# Fitting a nanobody to a Holliday junction resolvase

This site on a Holliday junction resolvase, an enzyme that cuts four-way DNA junctions, posed a mixed chemical problem. Aromatic and aliphatic side chains lay among basic residues and glycine-containing loops, so a binder had to cover a greasy surface while accommodating its polar rim.

Target: MTKTPSYVLGRAREHSLRYKLIREGWFCIRCQGSAGGMPSANIKPVDLIAVRKGAVSFIQVSKRLNDISDEERKELRRLGRKYGARPVIAYKIGNDWMMKSIR

Starting nanobody: EVQLQESGGGLVQAGGSLRLSCAASGSISSVKILGWYRQAPGKQREVVAVILSGGIAAYVDSVKGRFTISRDNAKNTVYLQMNSLKPEDTAVYYCNVLSGPDGGGGEWGKGTLVTVSS

Backbone model:
């Protein structure tokens, strides 16, 4: 049996975290770029935009913390500064979601 | 605090289009994230689209490809162009800033009703 493709697993992780955050009282959407009749940019490497208690977070979702390269971290920080959002890496240890701010 | 007022709703047949407007009482140029929300009968209010101050937009899956959010800072207005409307899009639509505990910035406006008939 071939393993599930990595993009499918990554999408599943994003949905899992989004639903968890919504249950915890966050506003949270997945970033897939805009579609239809309006040009837009993909806001890589941001996977989720989440808002709670007046703070906006740009979240990159990963299997492991160290899977996120230095270049991706630099870009996530740059986007956070540009838009006034917290740059965050979300990853799992066991069944627990961990959230690391990388300002 | 910026006050936001929705308009442009109405009755439309499935497949039709509407353009919603959200007029701000003050400047929106410094507002980092603005959004459109909707509340269907018997359901919780949900975000359908957001736009960042730099013009980047994001959409929930159910409206992607059909709805377009935009902002005109000179007019202090945010728009939601809704195309290919479906009956499940029937809801009261609201705009707000994304800075509160539920994503809203404070008090909600009256909203604007969109009804999509078959």
């Amino acid at each position: 049996m071939t393993k599930t493709p990595s993009y499918v697993l990554g999408r599943a992780r994003e949905h899992s975290l989004r639903y968890k955050l919504i249950r915890e009282g966050w506003f949270c959407i997945r970033c897939q770029g805009s579609a239809g009749g309006m040009p837009s940019a993909n806001i890589k490497p941001v996977d989720l935009i989440a808002v709670r208690k007046g703070a906006v977070s740009f979240i990159q979702v990963s299997k492991r913390l160290n899977d996120i390269s230095d270049e991706e971290r630099k870009e996530l920080r740059r986007l956070g500064r540009k838009y006034g959002a917290r740059p965050v890496i979300a990853y799992k240890i066991g069944n627990d979601w961990m959230m690391k701010s990388i300002r | 605090e910026v006050q936001l007022q929705e308009s442009g709703g109405g009755l439309v047949q499935a497949g039709g289009s509407l353009r919603l407007s959200c007029a701000a009482s003050g400047s929106i140029s410094s507002v980092k994230i603005l959004g459109w929300y909707r509340q269907a009968p018997g359901k919780q209010r949900e975000v359908v689209a957001v736009i960042l101050s730099g013009g980047i937009a994001a959409y929930v899956d159910s409206v992607k490809g059909r709805f377009t959010i935009s902002r005109d800072n000179a007019k202090n207005t945010v728009y939601l162009q809704m195309n290919s409307l479906k009956p499940e899009d029937t809801a009261v639509y609201y705009c707000n800033v994304l800075s509160g505990p539920d994503g809203g910035g404070g008090e909600w406006g009256k909203g604007t009703l969109v009804t999509v008939s078959s």

All structures and outcomes here were computed, and none was measured. Numbering is sequential along each chain, without an antibody scheme.

At the start, the binder's framework and CDR2 lay against target Phe27 and Ile29, while CDR1 and CDR2 both reached target Tyr83. Each trial was built on and compared with the best design so far, the incumbent.

## CDR3 and the target's Gly54 turn

Trial 1 put arginine in place of binder Gly104, which had no steady target contact. This made predicted binding much stronger, and the variant became the incumbent. The arginine only grazed target Gly54, but the pose shifted: binder Ile33 gained target Phe58 and Tyr83, and binder Tyr37 gained target Phe27, while some CDR2 packing was lost. Replacing a flexible glycine may have helped indirectly, by reshaping the loop.

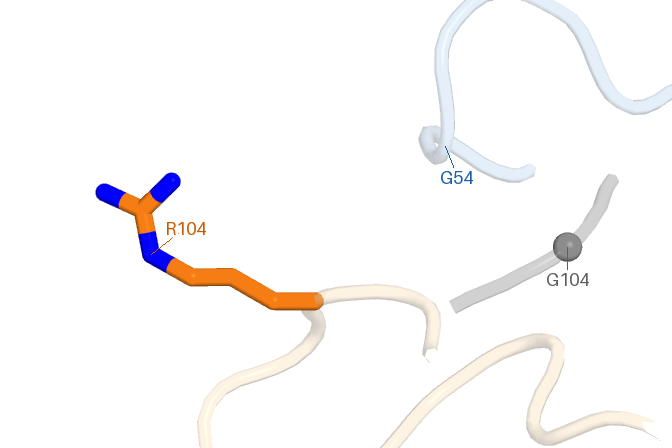
Arginine in place of Gly104 near target Gly54, with the old binder laid onto the new pose; old side chains are gray, new ones orange and target residues blue. These views use one predicted model apiece and draw its polar contacts as dashes; some don't hold up in repeat predictions, and the text doesn't count them.

Trial 2 put arginine in place of binder Ser53, which brushed target Tyr83, and glutamine in place of Gly105, which shared a backbone hydrogen bond with target Gly54. Predicted binding after these substitutions was stronger, and both were kept. Arg53 bonded through its backbone to Tyr83. Gln105 hydrogen-bonded to the backbone of target Arg52, Gly54 and Ala55 and packed against Lys53. An amide, both donor and acceptor, plausibly suited that turn, though its share of the gain was not isolated.

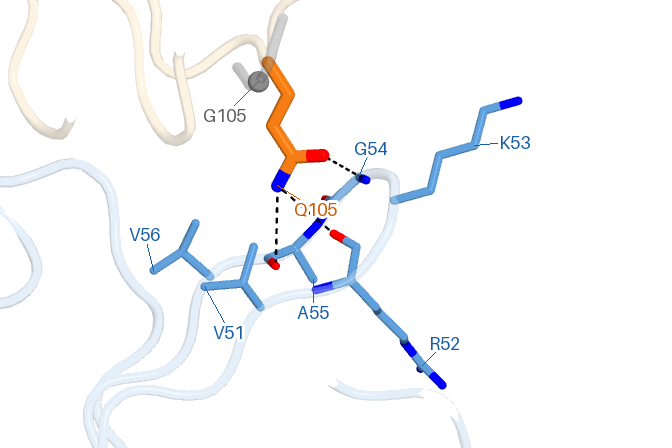
Glutamine in place of Gly105, with target Val51 through Val56.

## The loops around target Tyr83

Trial 3 put methionine in place of binder Lys32, which rested on target Tyr83, and phenylalanine in place of Ser99, which hydrogen-bonded to that tyrosine's backbone. Afterwards the binder was predicted to bind far more loosely. In a different pose, Met32 lay on target Val51 and Gly54 through Val56, and Phe99 on Phe27, Val51 and Arg52. The added hydrophobic surface may have favored a poorer placement.

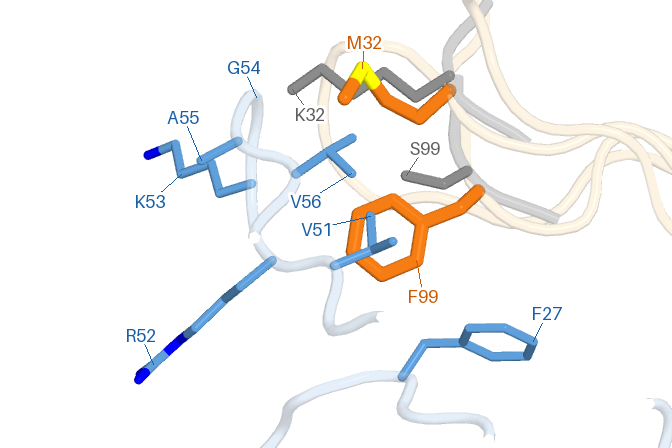
Methionine and phenylalanine in place of Lys32 and Ser99, with target Phe27 and Val51 through Val56, the old binder laid onto the new pose.

Trial 4 put valine in place of binder Ile33, which packed against target Phe58 and Tyr83, and isoleucine in place of Leu52, which also met Tyr83. The pair made predicted binding much weaker. Val33 reached only target Val56, and although Ile52 touched Ile49, Phe58 and Tyr83, the shifted pose cost binder Tyr37 its packing and Ser99 its hydrogen bond. Either the shorter reach or the altered branching could have been responsible.

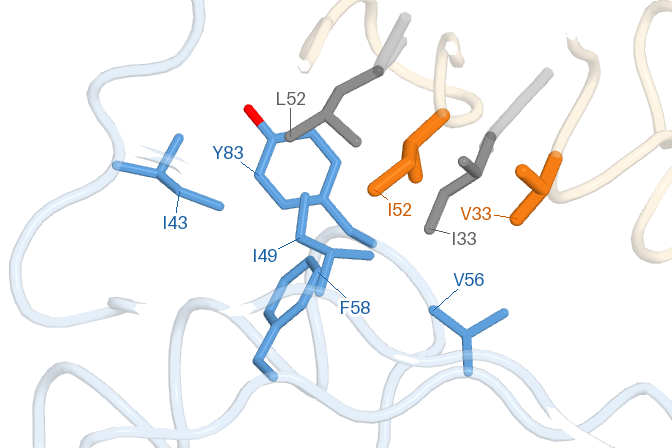
Valine and isoleucine in place of Ile33 and Leu52, with target Ile43, Ile49, Val56, Phe58 and Tyr83.

Trial 5 tested isoleucine in place of binder Leu52 alone, again at the contact with target Tyr83. Predicted binding was much weaker, and no reliable placement emerged. Since the two residues are isomers, shape seemed to matter here beyond hydrophobicity.

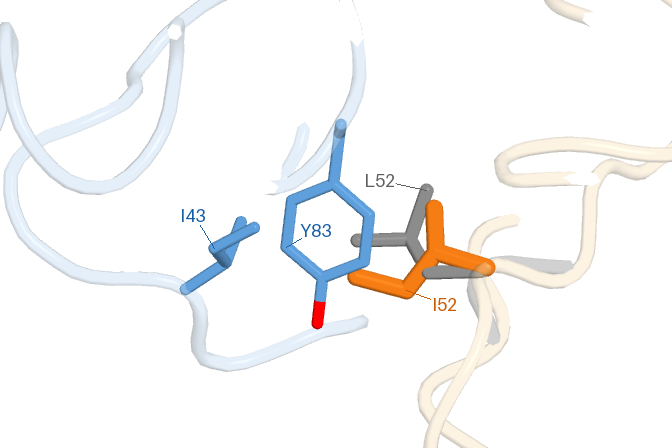
Isoleucine in place of Leu52, with target Ile43 and Tyr83, the variant laid onto the earlier design's pose.

Trial 6 put arginine in place of the same leucine and phenylalanine in place of binder Tyr59, which skimmed target Ile29 and Arg30. After this, the binder was expected to hold far more loosely, and its position was uncertain. A charge probably suited the hydrophobic patch poorly, although the lost hydroxyl could also have contributed.

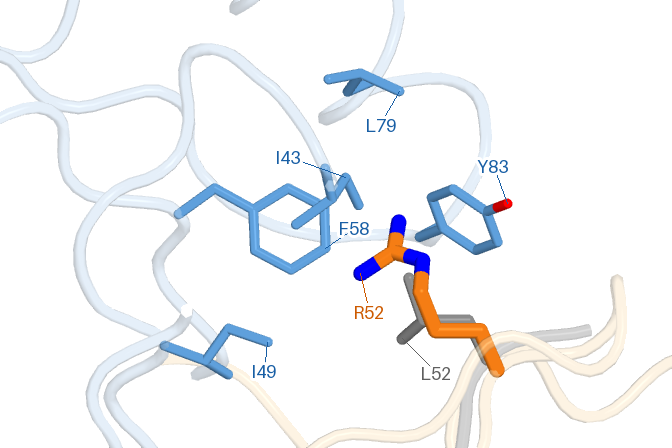
Arginine in place of Leu52, with target Ile43, Ile49, Phe58, Leu79 and Tyr83, the variant laid onto the earlier design's pose.

Trial 7 put tryptophan in place of both binder Lys32, on target Tyr83, and Leu98, on target Val51. This made modelled binding much weaker. The binder docked differently, with Trp32 on target Val51, Gly54 and Val56 and Trp98 on Trp26 and Phe27. The two large rings perhaps could not fit the previous arrangement.

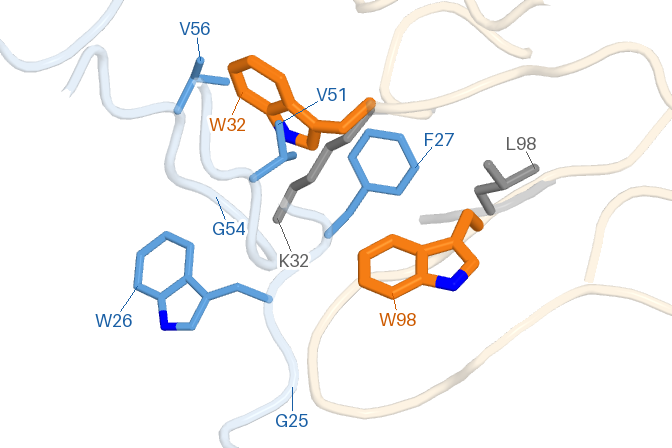
Tryptophans in place of Lys32 and Leu98, with target Gly25 through Phe27, Val51, Gly54 and Val56, the old binder laid onto the new pose.

Trial 8 put phenylalanine in place of binder Arg53 and asparagine in place of Ser99, both hydrogen-bonded to target Tyr83. Computed binding afterwards was much weaker. Phe53 kept the backbone bond and added packing, while Asn99 bonded to the backbone of target Gly84 and touched Val56. The pose shifted, breaking the salt bridge from binder Asp61 to target Arg30 and lifting binder Tyr37 off target Phe27. Such losses apparently outweighed the gains.

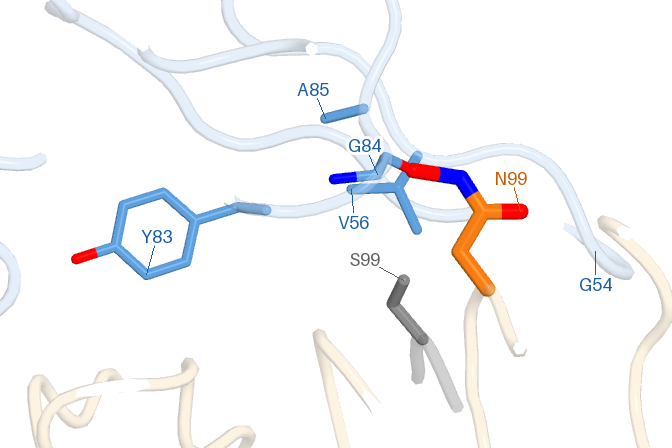
Asparagine in place of Ser99, with target Gly54, Val56 and Tyr83 through Ala85.

## The flanking loops and the hydrophobic center

Trial 9 put methionine in place of binder Ile56, which packed against target Ala41 and Ile43, and leucine in place of Tyr59, lightly touching target Ile29 and Arg30. The resulting binder was predicted to bind far more loosely. Met56 traded Ala41 for Asn42, Leu59 only brushed Ile29, and binder Arg53 lost its bond to target Tyr83. CDR2 may have been unseated, though these small changes hardly explained so large a drop.

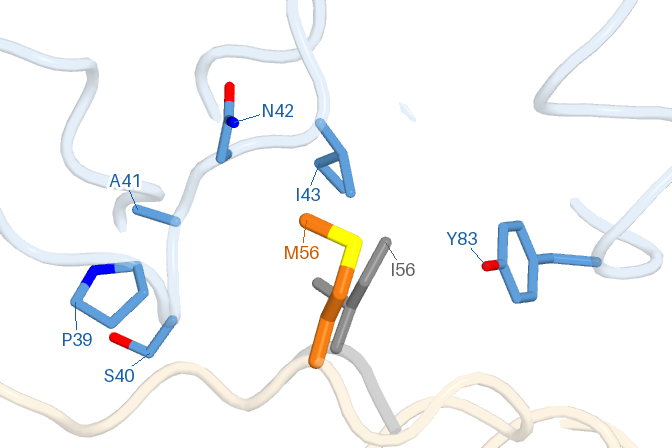
Methionine in place of Ile56, with target Pro39 through Ile43 and Tyr83.

Trial 10 put arginine in place of binder Ser99, bonded to target Tyr83, and glycine in place of Gln105, bonded to the target's Gly54 turn. Together they made predicted binding much weaker. Arg99 found the backbone of target Gly54 and Gly84 and packed against Val56, but Gly105 made no lasting contact. The arginine's bonds seemingly could not replace those surrendered.

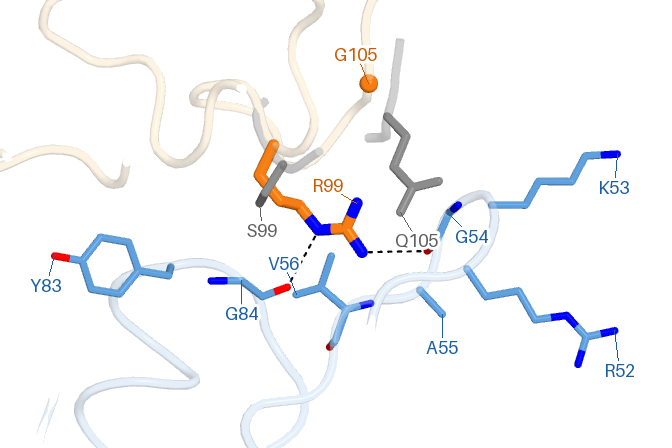
Arginine and glycine in place of Ser99 and Gln105, with target Arg52 through Val56, Tyr83 and Gly84.

Trial 11 put glycine in place of binder Ser30, which had no steady contact, and methionine in place of Ile33, on target Phe58 and Tyr83. Predicted binding afterwards was stronger, and this became the incumbent. Met33 kept both aromatic contacts and added target Val56, while Gly30 stayed clear. The longer, flexible side chain probably filled the patch better, though an effect of glycine on the loop could not be excluded.

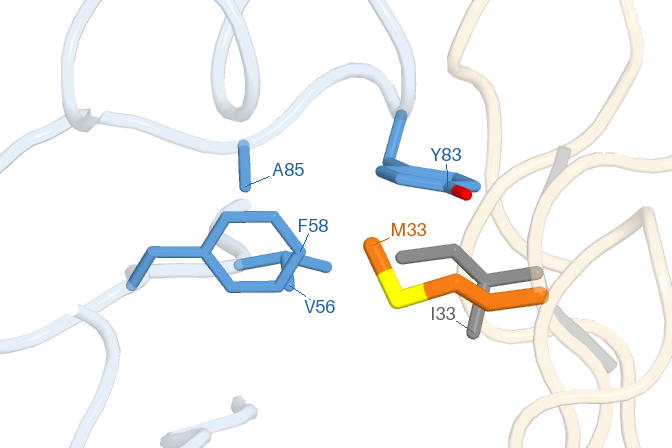
Methionine in place of Ile33, with target Val56, Phe58, Tyr83 and Ala85.

Trial 12 put asparagine in place of binder Lys32, on target Tyr83, and serine in place of Ala57, which shared a backbone hydrogen bond with target Ala41. The binder was then expected to bind about as before, and the incumbent stayed. Asn32 still met Tyr83, suggesting that the charge was dispensable. Ser57 merely grazed Ala41, but binder Arg53 gained a possibly compensating bond to the backbone of target Lys82.

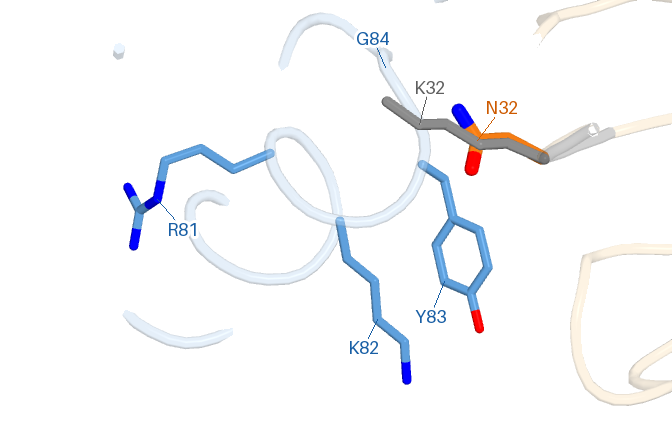
Asparagine in place of Lys32, with target Arg81 through Gly84.

Trial 13 put valine in place of binder Ala57, bonded to target Ala41, and arginine in place of Tyr59, at the edge of target Ile29 and Arg30. This made modelled binding much weaker. Val57 lost the bond and only brushed Ser40 and Ala41, while Arg59 grazed Ile29, Arg30 and Gln32. Since Ser57 had lost that bond without evident cost, branching or the charge near Arg30 seemed a likelier cause.

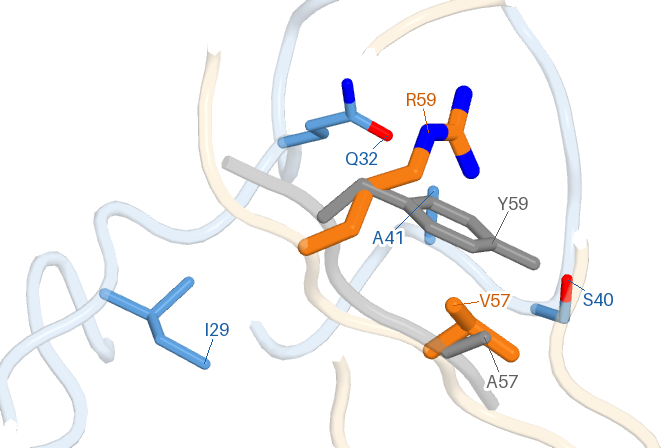
Valine and arginine in place of Ala57 and Tyr59, with target Ile29, Gln32, Ser40 and Ala41.

## CDR2 and CDR3 across the site

Trial 14 put serine in place of binder Leu52, now packed against target Ile43 and Tyr83, and lysine in place of Arg53, now only brushing Tyr83. Predicted binding afterwards was much weaker, with no trustworthy pose. Serine presumably left the leucine's space unfilled, though the lysine was not tested separately.

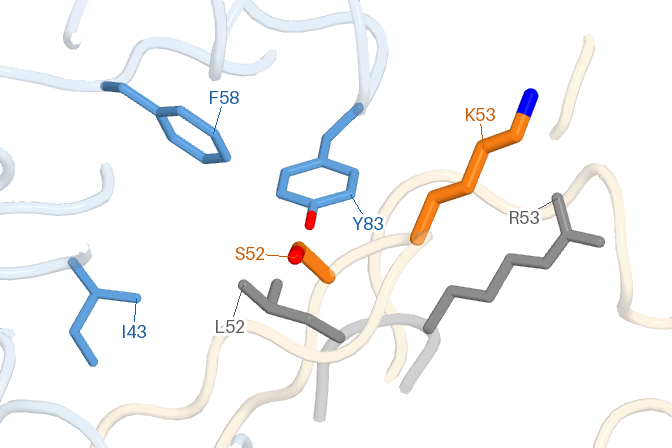
Serine and lysine in place of Leu52 and Arg53, with target Ile43, Phe58 and Tyr83.

Trial 15 put threonine in place of binder Ala57, bonded to target Ala41, and glutamate in place of Gln105, bonded to the target's Gly54 turn. The variant was predicted to bind far more loosely. Both positions lost their hydrogen bonds, leaving Thr57 grazing Ala41 and Glu105 resting on Gly54. A carboxylate cannot donate to backbone carbonyls, which may have mattered, as may threonine's branching.

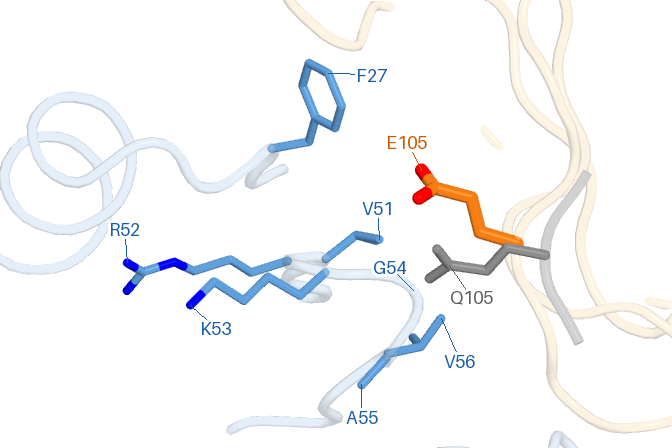
Glutamate in place of Gln105, with target Phe27 and Val51 through Val56.

Trial 16 put tryptophan in place of binder Leu52, against target Ile43 and Tyr83. This alone made predicted binding much weaker and left the pose unresolved. The indole was probably too bulky for a space that seemed closely matched to leucine.

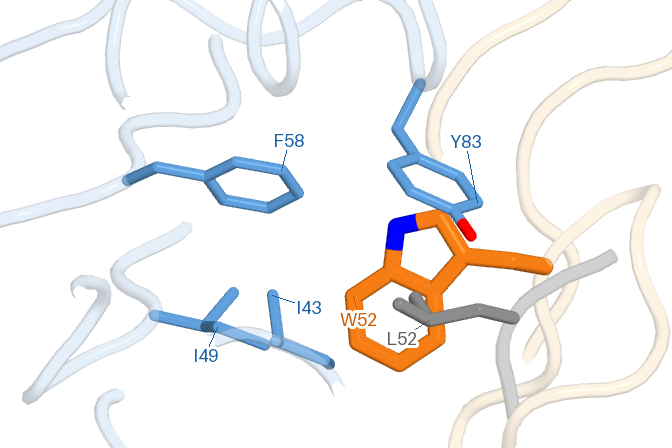
Tryptophan in place of Leu52, with target Ile43, Ile49, Phe58 and Tyr83.

Trial 17 put serine in place of binder Arg53, lightly touching target Tyr83, and leucine in place of Gln105, bonded to the target's Gly54 turn. Computed binding afterwards was much weaker. Ser53 still brushed Tyr83, Leu105 merely packed against Gly54, and binder Trp108 left target Phe27. The missing amide was the likelier cause, though it was not isolated.

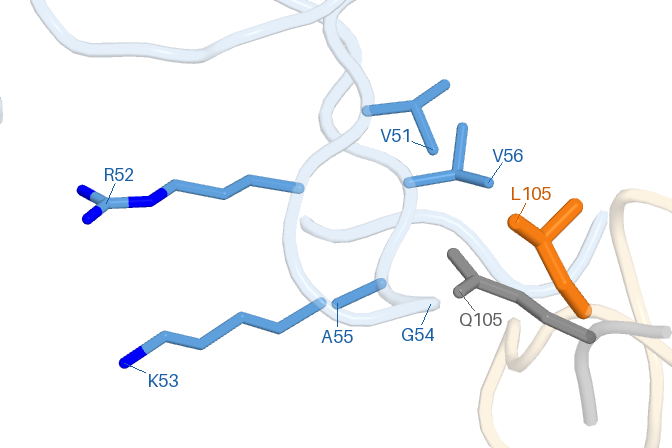
Leucine in place of Gln105, with target Val51 through Val56.

## What the target wants

The best design came from trial 11 and carried Gly30, Met33, Arg53, Arg104 and Gln105. It had a confidently modelled interface and was predicted to bind far better than the start.

Final nanobody: EVQLQESGGGLVQAGGSLRLSCAASGSISGVKMLGWYRQAPGKQREVVAVILRGGIAAYVDSVKGRFTISRDNAKNTVYLQMNSLKPEDTAVYYCNVLSGPDGRQGEWGKGTLVTVSS

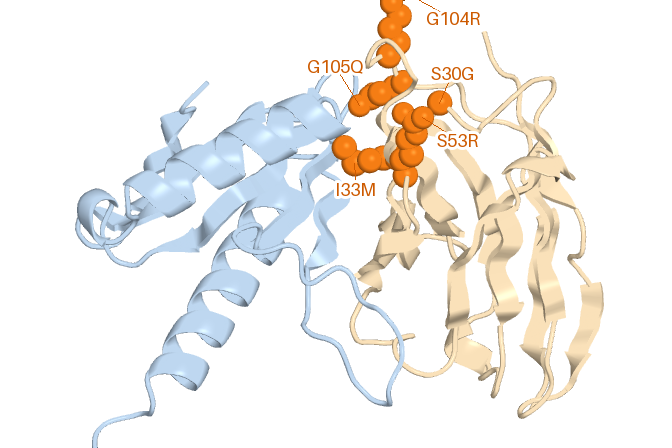
The whole final complex, with the target pale blue, the binder pale orange and side chains that differ from the start as orange spheres.

The predictions favored closely fitted hydrophobic side chains around target Tyr83, with leucine at binder position 52 and probably methionine at 33. At the target's exposed backbone they favored glutamine at 105 and serine at 99. Arginine at 104 helped despite minimal contact.

Supporting these, binder Tyr37, Arg45, Val47 and Trp108 covered target Phe27, Leu98 met target Val51, Ile56 met target Ile43, and Asp61 paired with target Arg30.

The predictions argued most directly against reshaping Leu52. With less certainty, because the substitutions came in pairs, they disfavored large hydrophobic residues at 32, tryptophan at 98, bigger side chains at 99, branching at 57, and replacing Ile56, Tyr59 or Gln105. Extra local contacts did not compensate when they came with the loss of established ones.